The target is HicA, the toxin of a bacterial toxin–antitoxin pair. The site is mostly a helical face near its C-terminus, with adjoining strands and a loop. The binder is an antibody Fv.

Target sequence: MKAAALLVRIRTKRQNVRFSDFVALIQALGFARDRQRGSHVAYHHACGAVLNIQNAGGEAKPYQIIQLLHVVDACGLKLK

Starting design: VH: EVQLVESGGGLVQPGGSLRLSCAASGFTFSRYDMSWVRQAPGKGLEWVSVIRLSGNTYYADSVKGRFTISRHNSKNTLYLQMNSLRAEDTAVYYCARGDFILGVWGQGTTVTVSS VL: DIVMTQSPSFLSASVGDRVTITCRASQGVKIYVAWYQQKPGKAPKLLIYAADYLHSGVPSRFSGSGSGTEFTLTISSLQPEDFATYYCQQYYSFNTSTFGQGTKLEIK

Folding the sequences together gives this model.
């Protein structure tokens, strides 16, 4: 799924999001990968936000999607 | 088991100082933002401070300039240094995991500021 | 600061009742509201975040709704263990957060 479509979708539907689509979205929003420990991967953004995300059986967790939306709103993030 | 245990509370005179500690266990401490929340006797909850993974720190206006949040990741410990204490700082102080969604709390440590 | 005002401040209800607690923000906070339960002598427990998302392990009789400035916590069928004080919290800004003054729920 394209990052723009996913960003719109997750504002109303925060379940059944593929982890790979979620990673592509956070990278398109300007996050850079830090390091991976097991199933957790740390991402940081120039705005000062840090996300620790976990692959949950090939899906992104709703809690992590909500955290991303909060950063998008608080930092005014745009797709690049 | 995810656990937070506060310590360092006690009785102190106005103008005094205390340092609170919060010992974390059962999770990777360095991966989480950490917060302090307080509750005066018979009153509601008041957010006090957060330390973010970025290292940035933020404080409620009521404590800004007097309190300092810090952490030591290798010791799994969060700190709150409280200076120039006032009677209105009297409260139970809770350590909590997170910046805004506070899903894990300690049981609190009591600070009493009285003459 | 964004002021969170809860209503009612006190509520008395019977087991089995449907209970609704309201929280109003002094300015828009989108969906960034959480709800907490606190029993006497205990630390608060997270119930709901992002206005309507139930925290892990919280009974399904608890639900939340709202966006912008008005938010509700609903207990669909009150249980004896639900006697507690309930707090809403806004966390719209990254650098500050505020709680409502609390709603004390007494069971008849």
């Amino acid at each position: 799924m394209k990052a723009a479509a996913l960003l719109v979708r997750i504002r109303t539907k925060r379940q059944n999001v593929r982890f790979s689509d979620f990673v592509a979205l956070i990278q398109a929003l300007g996050f850079a990968r830090d390091r991976q420990r097991g199933s957790h991967v740390a991402y940081h953004h120039a705005c000062g936000a840090v996300l620790n995300i976990q692959n949950a059986g090939g899906e992104a967790k709703p809690y992590q999607i909500i955290q991303l939306l909060h950063v998008v709103d608080a930092c005014g993030l745009k797709l690049k | 088991e995810v656990q937070l245990v506060e310590s360092g509370g006690g009785l102190v005179q106005p103008g005094g100082s205390l340092r609170l500690s919060c010992a974390a266990s059962g999770f990777t401490f360095s991966r989480y933002d950490m917060s302090w929340v307080r509750q005066a006797p018979g009153k509601g909850l008041e957010w006090v401070s957060v330390i973010r993974l970025s290292g940035n720190t933020y404080y409620a206006d009521s404590v800004k300039g007097r309190f300092t949040i810090s952490r030591h990741n290798s010791k799994n410990t969060l700190y709150l240094q409280m200076n120039s204490l006032r009677a209105e700082d009297t409260a139970v102080y809770y350590c909590a995991r997170g910046d805004f969604i506070l899903g894990v709390w300690g049981q609190g440590t009591t600070v009493t500021v009285s003459s | 600061d964004i002021v969170m005002t809860q209503s009612p401040s006190f509520l008395s209800a019977s087991v089995g009742d449907r209970v609704t607690i309201t929280c109003r923000a002094s300015q828009g906070v989108k969906i960034y509201v959480a709800w907490y339960q606190q029993k006497p002598g205990k630390a608060p427990k997270l119930l709901i975040y992002a206005a309507d998302y139930l925290h892990s392990g919280v009974p399904s009789r608890f639900s939340g709704s709202g966006s912008g400035t008005e938010f509700t916590l609903t207990i669909s069928s009150l249980q004896p263990e639900d006697f507690a004080t309930y707090y809403c919290q806004q966390y719209y800004s990254f650098n500050t957060s505020t709680f409502g003054q609390g709603t004390k729920l007494e069971i008849k």

Binder residues carry the prefix H: for the heavy chain or L: for the light chain, and unprefixed residues belong to the target. Numbering is sequential along each chain, with no antibody scheme applied. All structures and binding effects here are computed by a model, not measured.

The helical face runs from P62 to C75, mixing nonpolar side chains such as I66, V71 and A74 with polar Q67, H70 and D73. Beside it lie the strand from G48 to L51 and the loop residue R14. The starting light chain covers the helix, while H:L53 rests on V50 and H:R31 reaches R37, H40 and N52. Each candidate is built on the best design so far, called the reference, and compared with it.

Candidate 1 is A to V at position 50 of the light chain, in CDR-L2. Carrying this mutation, the binder is predicted to bind far more weakly than the reference. L:A50 sits against I66, and L:V50 still does, but elsewhere H:R31 stops packing on R37 and L:Y49 leaves Y63. Valine branches close to the backbone, so it may need more room than I66 allows and nudge the partners out of register. Alanine stays.

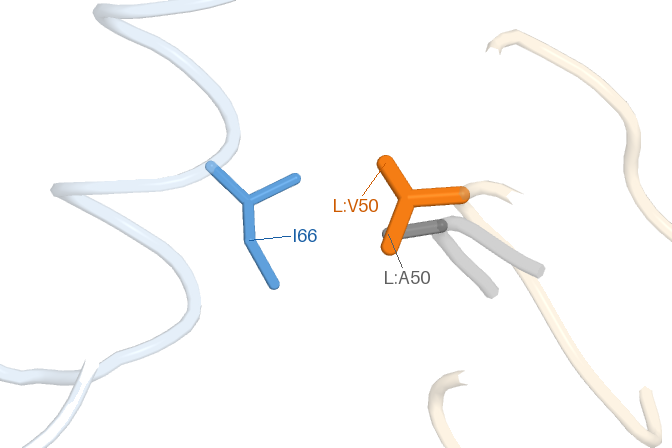
A to V at light-chain position 50 beside I66, with the old side chain gray, the new one orange and target residues blue. In every panel, a dashed line is a polar contact in that particular model; the text goes by what most predictions agree on, which may be fewer bonds.

Candidate 2 is R to K at position 31 of the heavy chain, in CDR-H1. Under this mutation, the interface is expected to become stronger. H:R31 packs against R37 and H40, hydrogen-bonds to H40 and makes a backbone hydrogen bond with N52, but it also holds a positive charge close to R37. H:K31 keeps the H40 packing and the N52 bond without that close approach of like charges. The H40 hydrogen bond and the R37 packing go, as does the contact between L:Y49 and Y63. A slimmer side chain that keeps its charge clear of R37 plausibly outweighs those losses. This becomes the reference.

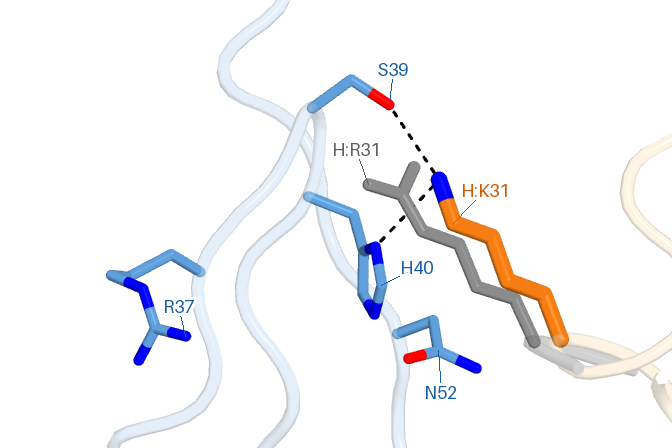
R to K at heavy-chain position 31, with R37, S39, H40 and N52.

Candidate 3 is F to M at position 100 of the heavy chain, in CDR-H3. The mutation greatly weakens predicted binding. Neither H:F100 nor H:M100 touches the target consistently, so the contacts do not explain the drop. Perhaps the rigid ring supports the loop's shape better than a flexible methionine does. Phenylalanine stays.

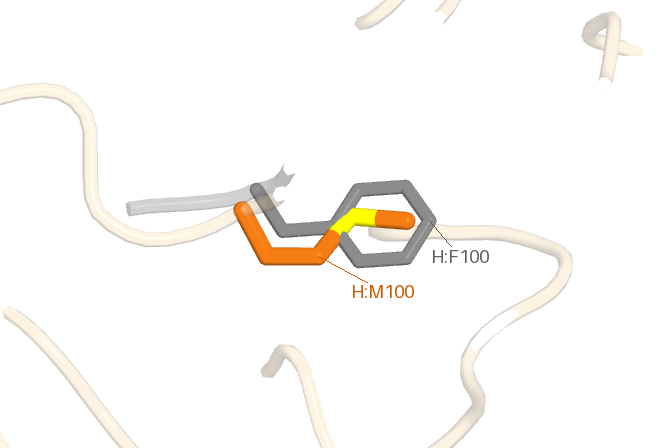
F to M at heavy-chain position 100, with no target residue near enough to draw.

Candidate 4 is Y to L at position 92 of the light chain, in CDR-L3. With leucine here, the binder is predicted to improve on the reference. Both L:Y92 and L:L92 hydrogen-bond to H70 through the backbone, so the contacts offer no clear reason for the gain. The aromatic ring is evidently unnecessary for that bond, and a smaller nonpolar side chain may fit the loop more comfortably. L:L92 joins H:K31 in the new reference.

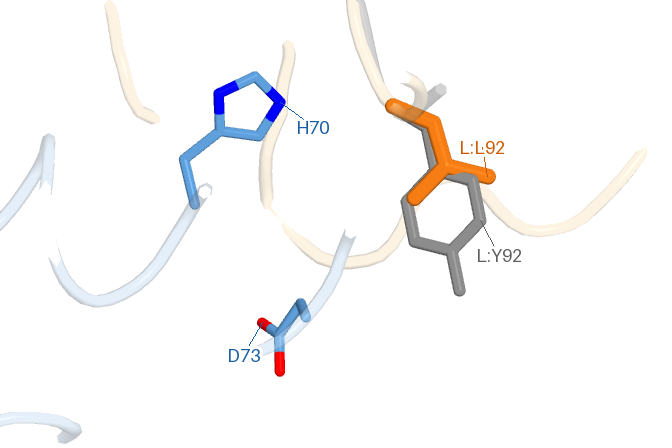
Y to L at light-chain position 92, with H70 and D73.

Candidate 5 is F to M at position 100 of the heavy chain again, now on the updated reference. The modelled interface becomes weaker, though less drastically than before. Neither side chain has a steady target contact, but H:K31 loses its backbone bond to N52 and L:F94 comes away from A49. That suggests an indirect effect on how the Fv sits. The mutation is dropped.

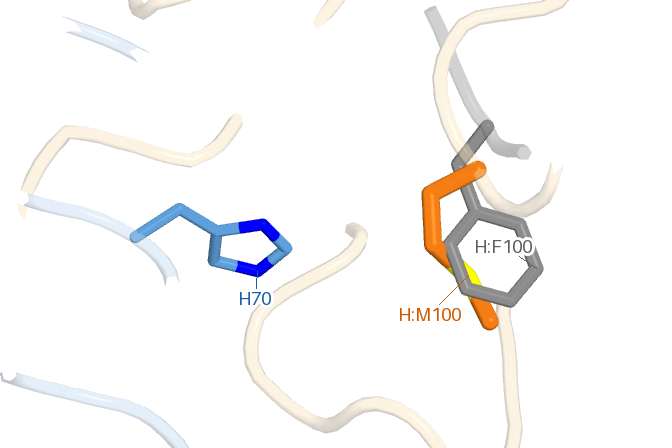
F to M at heavy-chain position 100, with H70.

Candidate 6 is A to L at position 50 of the light chain. The mutation sharply reduces predicted binding. L:A50 packs against I66, whereas with L:L50 the model cannot place the binder reliably, so there are no new contacts to interpret. Valine and leucine differ in shape and both fare badly, which points to size as the likely problem. The reference keeps alanine.

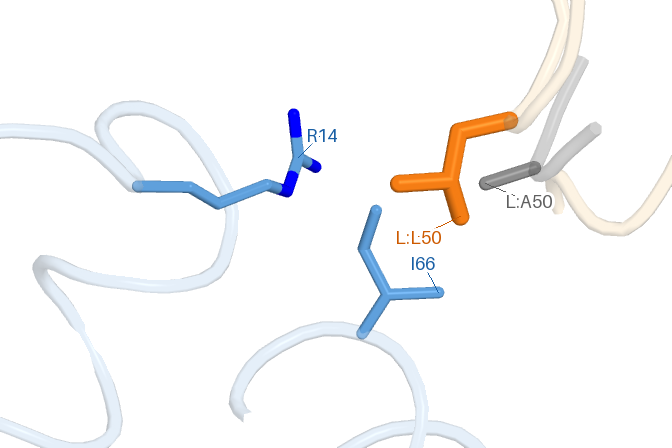
A to L at light-chain position 50, with R14 and I66.

Candidate 7 is Y to I at position 32 of the light chain, in CDR-L1. Carrying it, the binder is predicted to be severely impaired. L:Y32 lays its ring against H70 and D73 and hydrogen-bonds to both D73 and the backbone of L69. With L:I32, no trustworthy arrangement of the complex emerges. Isoleucine is hydrophobic but lacks the flat ring, the reach and the hydroxyl, all of which probably help tyrosine grip this polar part of the helix. Tyrosine stays.

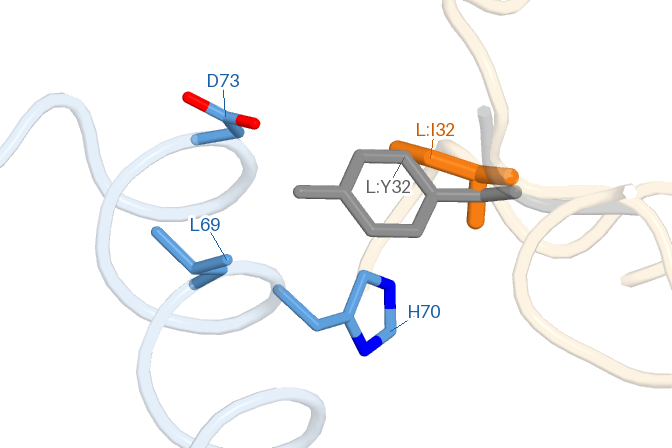
Y to I at light-chain position 32, overlaid on the reference pose, with L69, H70 and D73.

Candidate 8 is F to V at position 94 of the light chain, in CDR-L3. Under this mutation, the interface is expected to become much weaker. In the reference, L:F94 spreads across A49, H70, V71, A74 and C75, a largely nonpolar patch spanning strand and helix. L:V94 reaches only A74 and C75. H:F100 picks up a contact with H70, but that apparently cannot make up for leaving so much of the patch uncovered. The reference is unchanged.

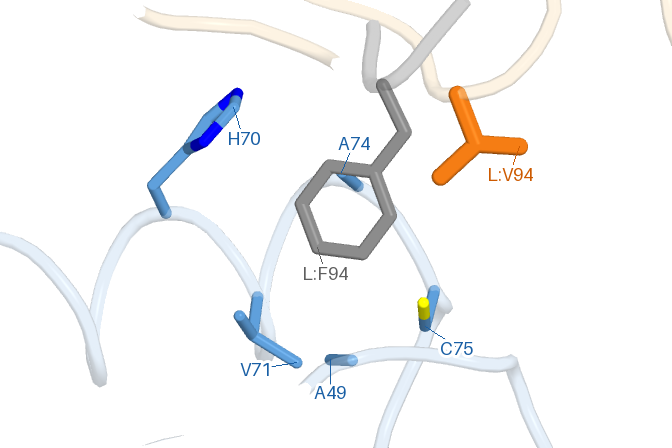
F to V at light-chain position 94, with A49, H70, V71, A74 and C75.

Candidate 9 is F to I at position 94 of the light chain. This weakens predicted binding, although less than valine does. L:I94 likewise holds A74 and C75 while giving up A49, H70 and V71. Its extra carbon may fill a little more space, but the comparison suggests that covering the patch takes the breadth of a ring. Phenylalanine is retained.

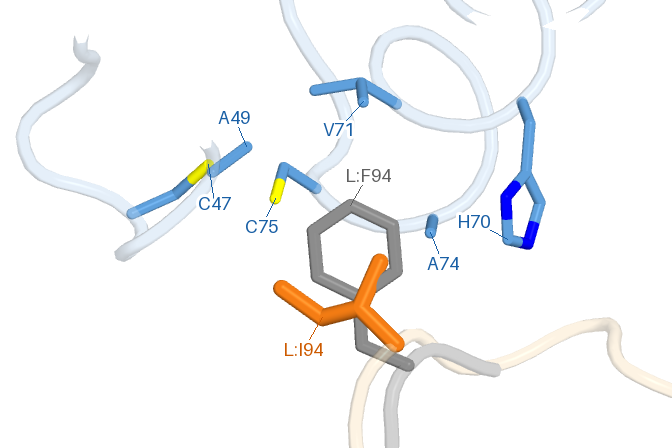
F to I at light-chain position 94, with C47, A49, H70, V71, A74 and C75.

Candidate 10 is L to K at position 92 of the light chain. With lysine here, the binder is predicted to fall behind the reference. The backbone hydrogen bond to H70 survives, so again the contacts do not account for the difference. Leucine outperforms both tyrosine and lysine, consistent with a preference for a medium-sized, uncharged side chain. L:L92 stays.

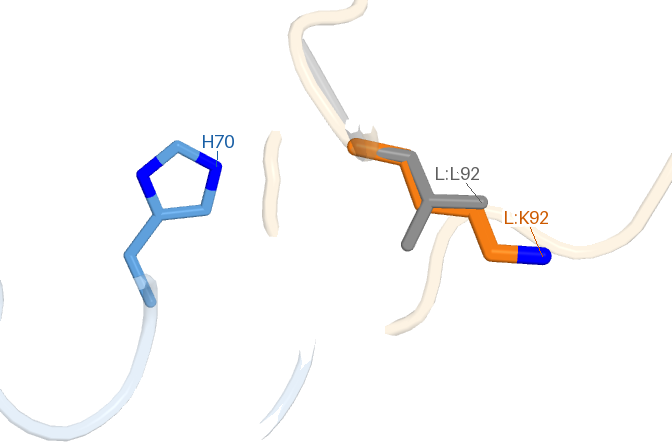
L to K at light-chain position 92, with H70.

Candidate 11 is Y to N at position 32 of the light chain. The modelled interface becomes far weaker. Where L:Y32 engages L69, H70 and D73, the L:N32 variant has no dependable docking geometry. Asparagine can form hydrogen bonds, but it is probably too short to reproduce those of tyrosine, and it has no ring to lay against H70. The mutation is not kept.

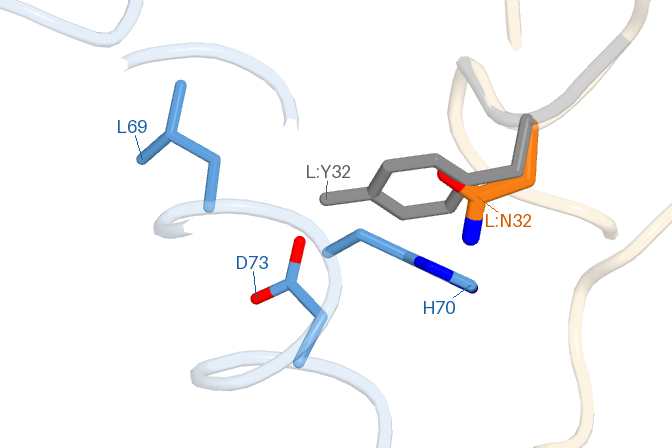
Y to N at light-chain position 32, overlaid on the reference pose, with L69, H70 and D73.

Candidate 12 is K to Y at position 31 of the heavy chain. The mutation lowers predicted binding by a wide margin. In the current reference, H:K31 packs against R37 and makes the backbone bond with N52. H:Y31 packs against R37, H40 and N52 but loses that bond. Across the interface, L:Y49 regains Y63 while L:Y53 slips off I66. Removing the positive charge near R37 is therefore not enough, and the bulky ring may shift the Fv at the expense of better contacts. Lysine stays.

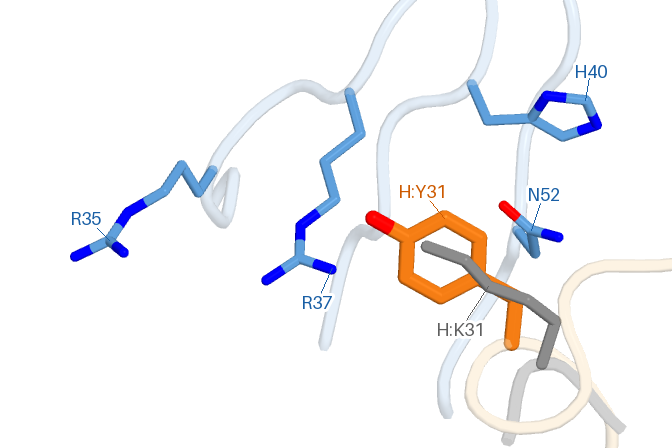
K to Y at heavy-chain position 31, with R35, R37, H40 and N52.

Candidate 13 is D to E at position 52 of the light chain, in CDR-L2. Carrying it, the binder is expected to bind less well than the reference. L:D52 and L:E52 both form a salt bridge with R14, and the variant even adds packing between L:Y49 and Y63 and a hydrogen bond from L:Y53 to R14. Those contacts do not explain the loss. Possibly the longer, more flexible glutamate costs more to hold in place. Aspartate is retained.

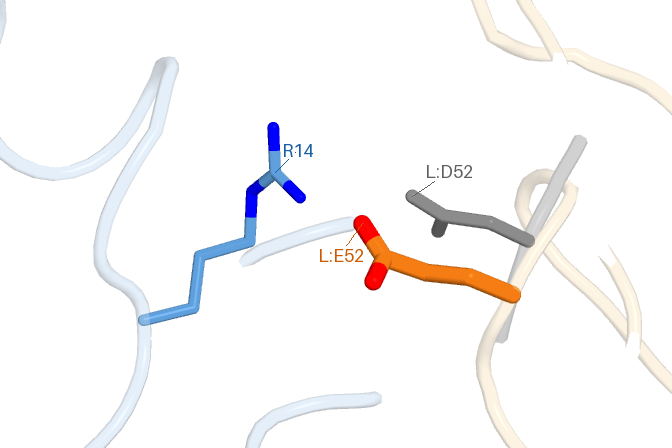
D to E at light-chain position 52, with R14.

Candidate 14 combines G to V at position 98 and D to N at position 99, both in CDR-H3 of the heavy chain. Under the pair, the interface is predicted to become stronger. Position 98 has no steady target contact before or after, and position 99 merely goes from grazing H70 to grazing Q67. The notable change is next door, where H:F100 now packs against L51, Q67 and H70. Meanwhile H:K31 loses its N52 bond, and L:F94 lets go of A49 and C75.

Replacing glycine restricts the backbone, and replacing aspartate removes a charge. Either could help present the H:F100 ring to the target, but neither is tested alone, so the credit belongs to the pair. Both enter the reference.

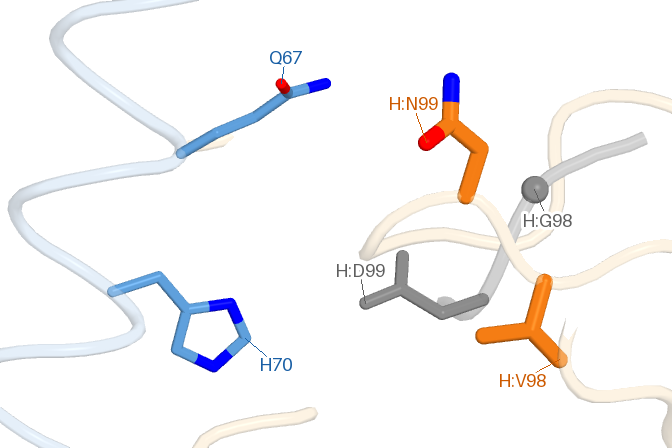
G to V at position 98 and D to N at position 99 of the heavy chain, with Q67 and H70.

Candidate 15 is Y to K at position 53 of the light chain, in CDR-L2. The mutation greatly weakens predicted binding. L:Y53 covers P62 and I66, while the L:K53 variant cannot be positioned with confidence. Lysine offers no broad face for those nonpolar residues, and its charge may also be unwelcome near R14. Tyrosine stays.

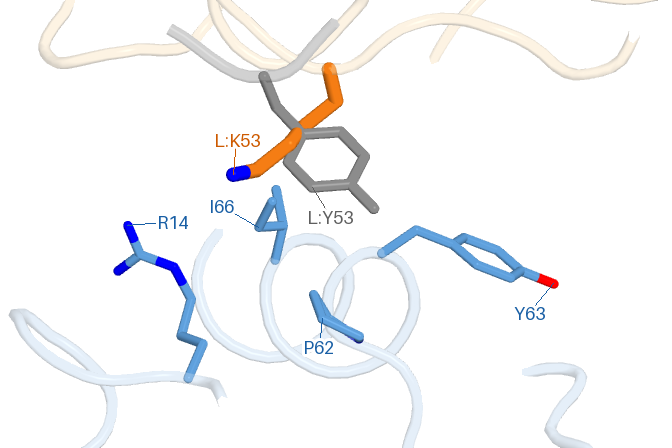
Y to K at light-chain position 53, with R14, P62, Y63 and I66.

Candidate 16 is Y to V at position 32 of the light chain. With valine here, the binder is predicted to be far worse than the reference. L:Y32 packs against H70 and D73 and hydrogen-bonds to D73 and the backbones of L69 and H70, whereas L:V32 leaves the binding geometry uncertain. As with isoleucine and asparagine, the likely reason is that a shorter side chain cannot supply both the packing and the hydrogen bonds. The mutation is dropped.

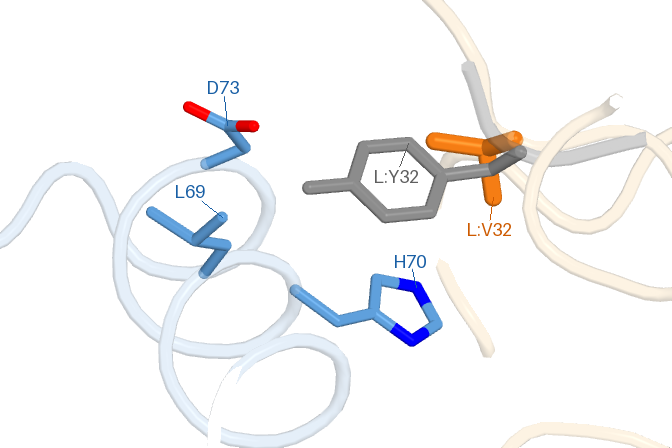
Y to V at light-chain position 32, overlaid on the reference pose, with L69, H70 and D73.

The best design overall is candidate 14, which differs from the start by H:K31, H:V98, H:N99 and L:L92. Its interface is modelled confidently, and it is predicted to bind far better than the starting design.

Final design: VH: EVQLVESGGGLVQPGGSLRLSCAASGFTFSKYDMSWVRQAPGKGLEWVSVIRLSGNTYYADSVKGRFTISRHNSKNTLYLQMNSLRAEDTAVYYCARVNFILGVWGQGTTVTVSS VL: DIVMTQSPSFLSASVGDRVTITCRASQGVKIYVAWYQQKPGKAPKLLIYAADYLHSGVPSRFSGSGSGTEFTLTISSLQPEDFATYYCQQYLSFNTSTFGQGTKLEIK

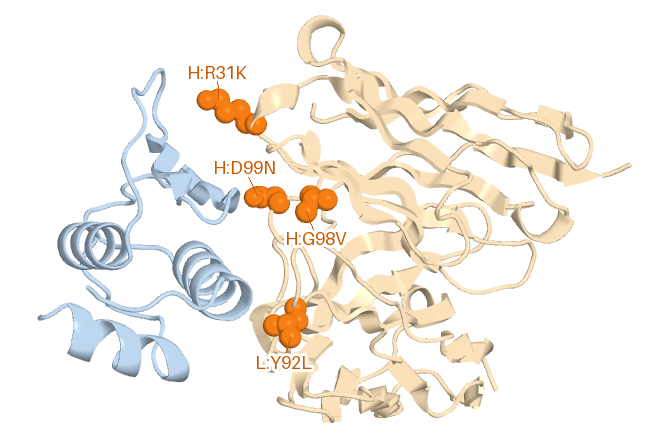
The whole final complex, with the target pale blue, the binder pale orange and the side chains that differ from the start as orange spheres.

For this target, the predictions favor an aromatic grip on the helix, centered on H70. L:Y32 supplies a ring and hydrogen bonds at L69, H70 and D73. L:F94 covers H70, V71 and A74, L:Y53 covers P62 and I66, and H:F100 reaches L51, Q67, H70 and V71, apparently helped by H:V98 and H:N99 together. Every non-aromatic replacement tried at those aromatic positions lowers predicted binding. L:Y91 and L:L92 hold H70 through backbone hydrogen bonds, with leucine the preferred side chain at 92.

Around that core, the predictions favor tiny L:A50 against I66, short, acidic L:D52 opposite R14, and lysine at heavy-chain position 31, even though it has no steady contact in the final model. L:K30 pairs with D73, L:Y49 packs on I66 and H:L53 on V50, but none of these is varied, so their importance is untested. The changes to avoid are extra bulk at light-chain position 50, lysine at 53 or 92, a longer acid at 52, and arginine or tyrosine at heavy-chain position 31.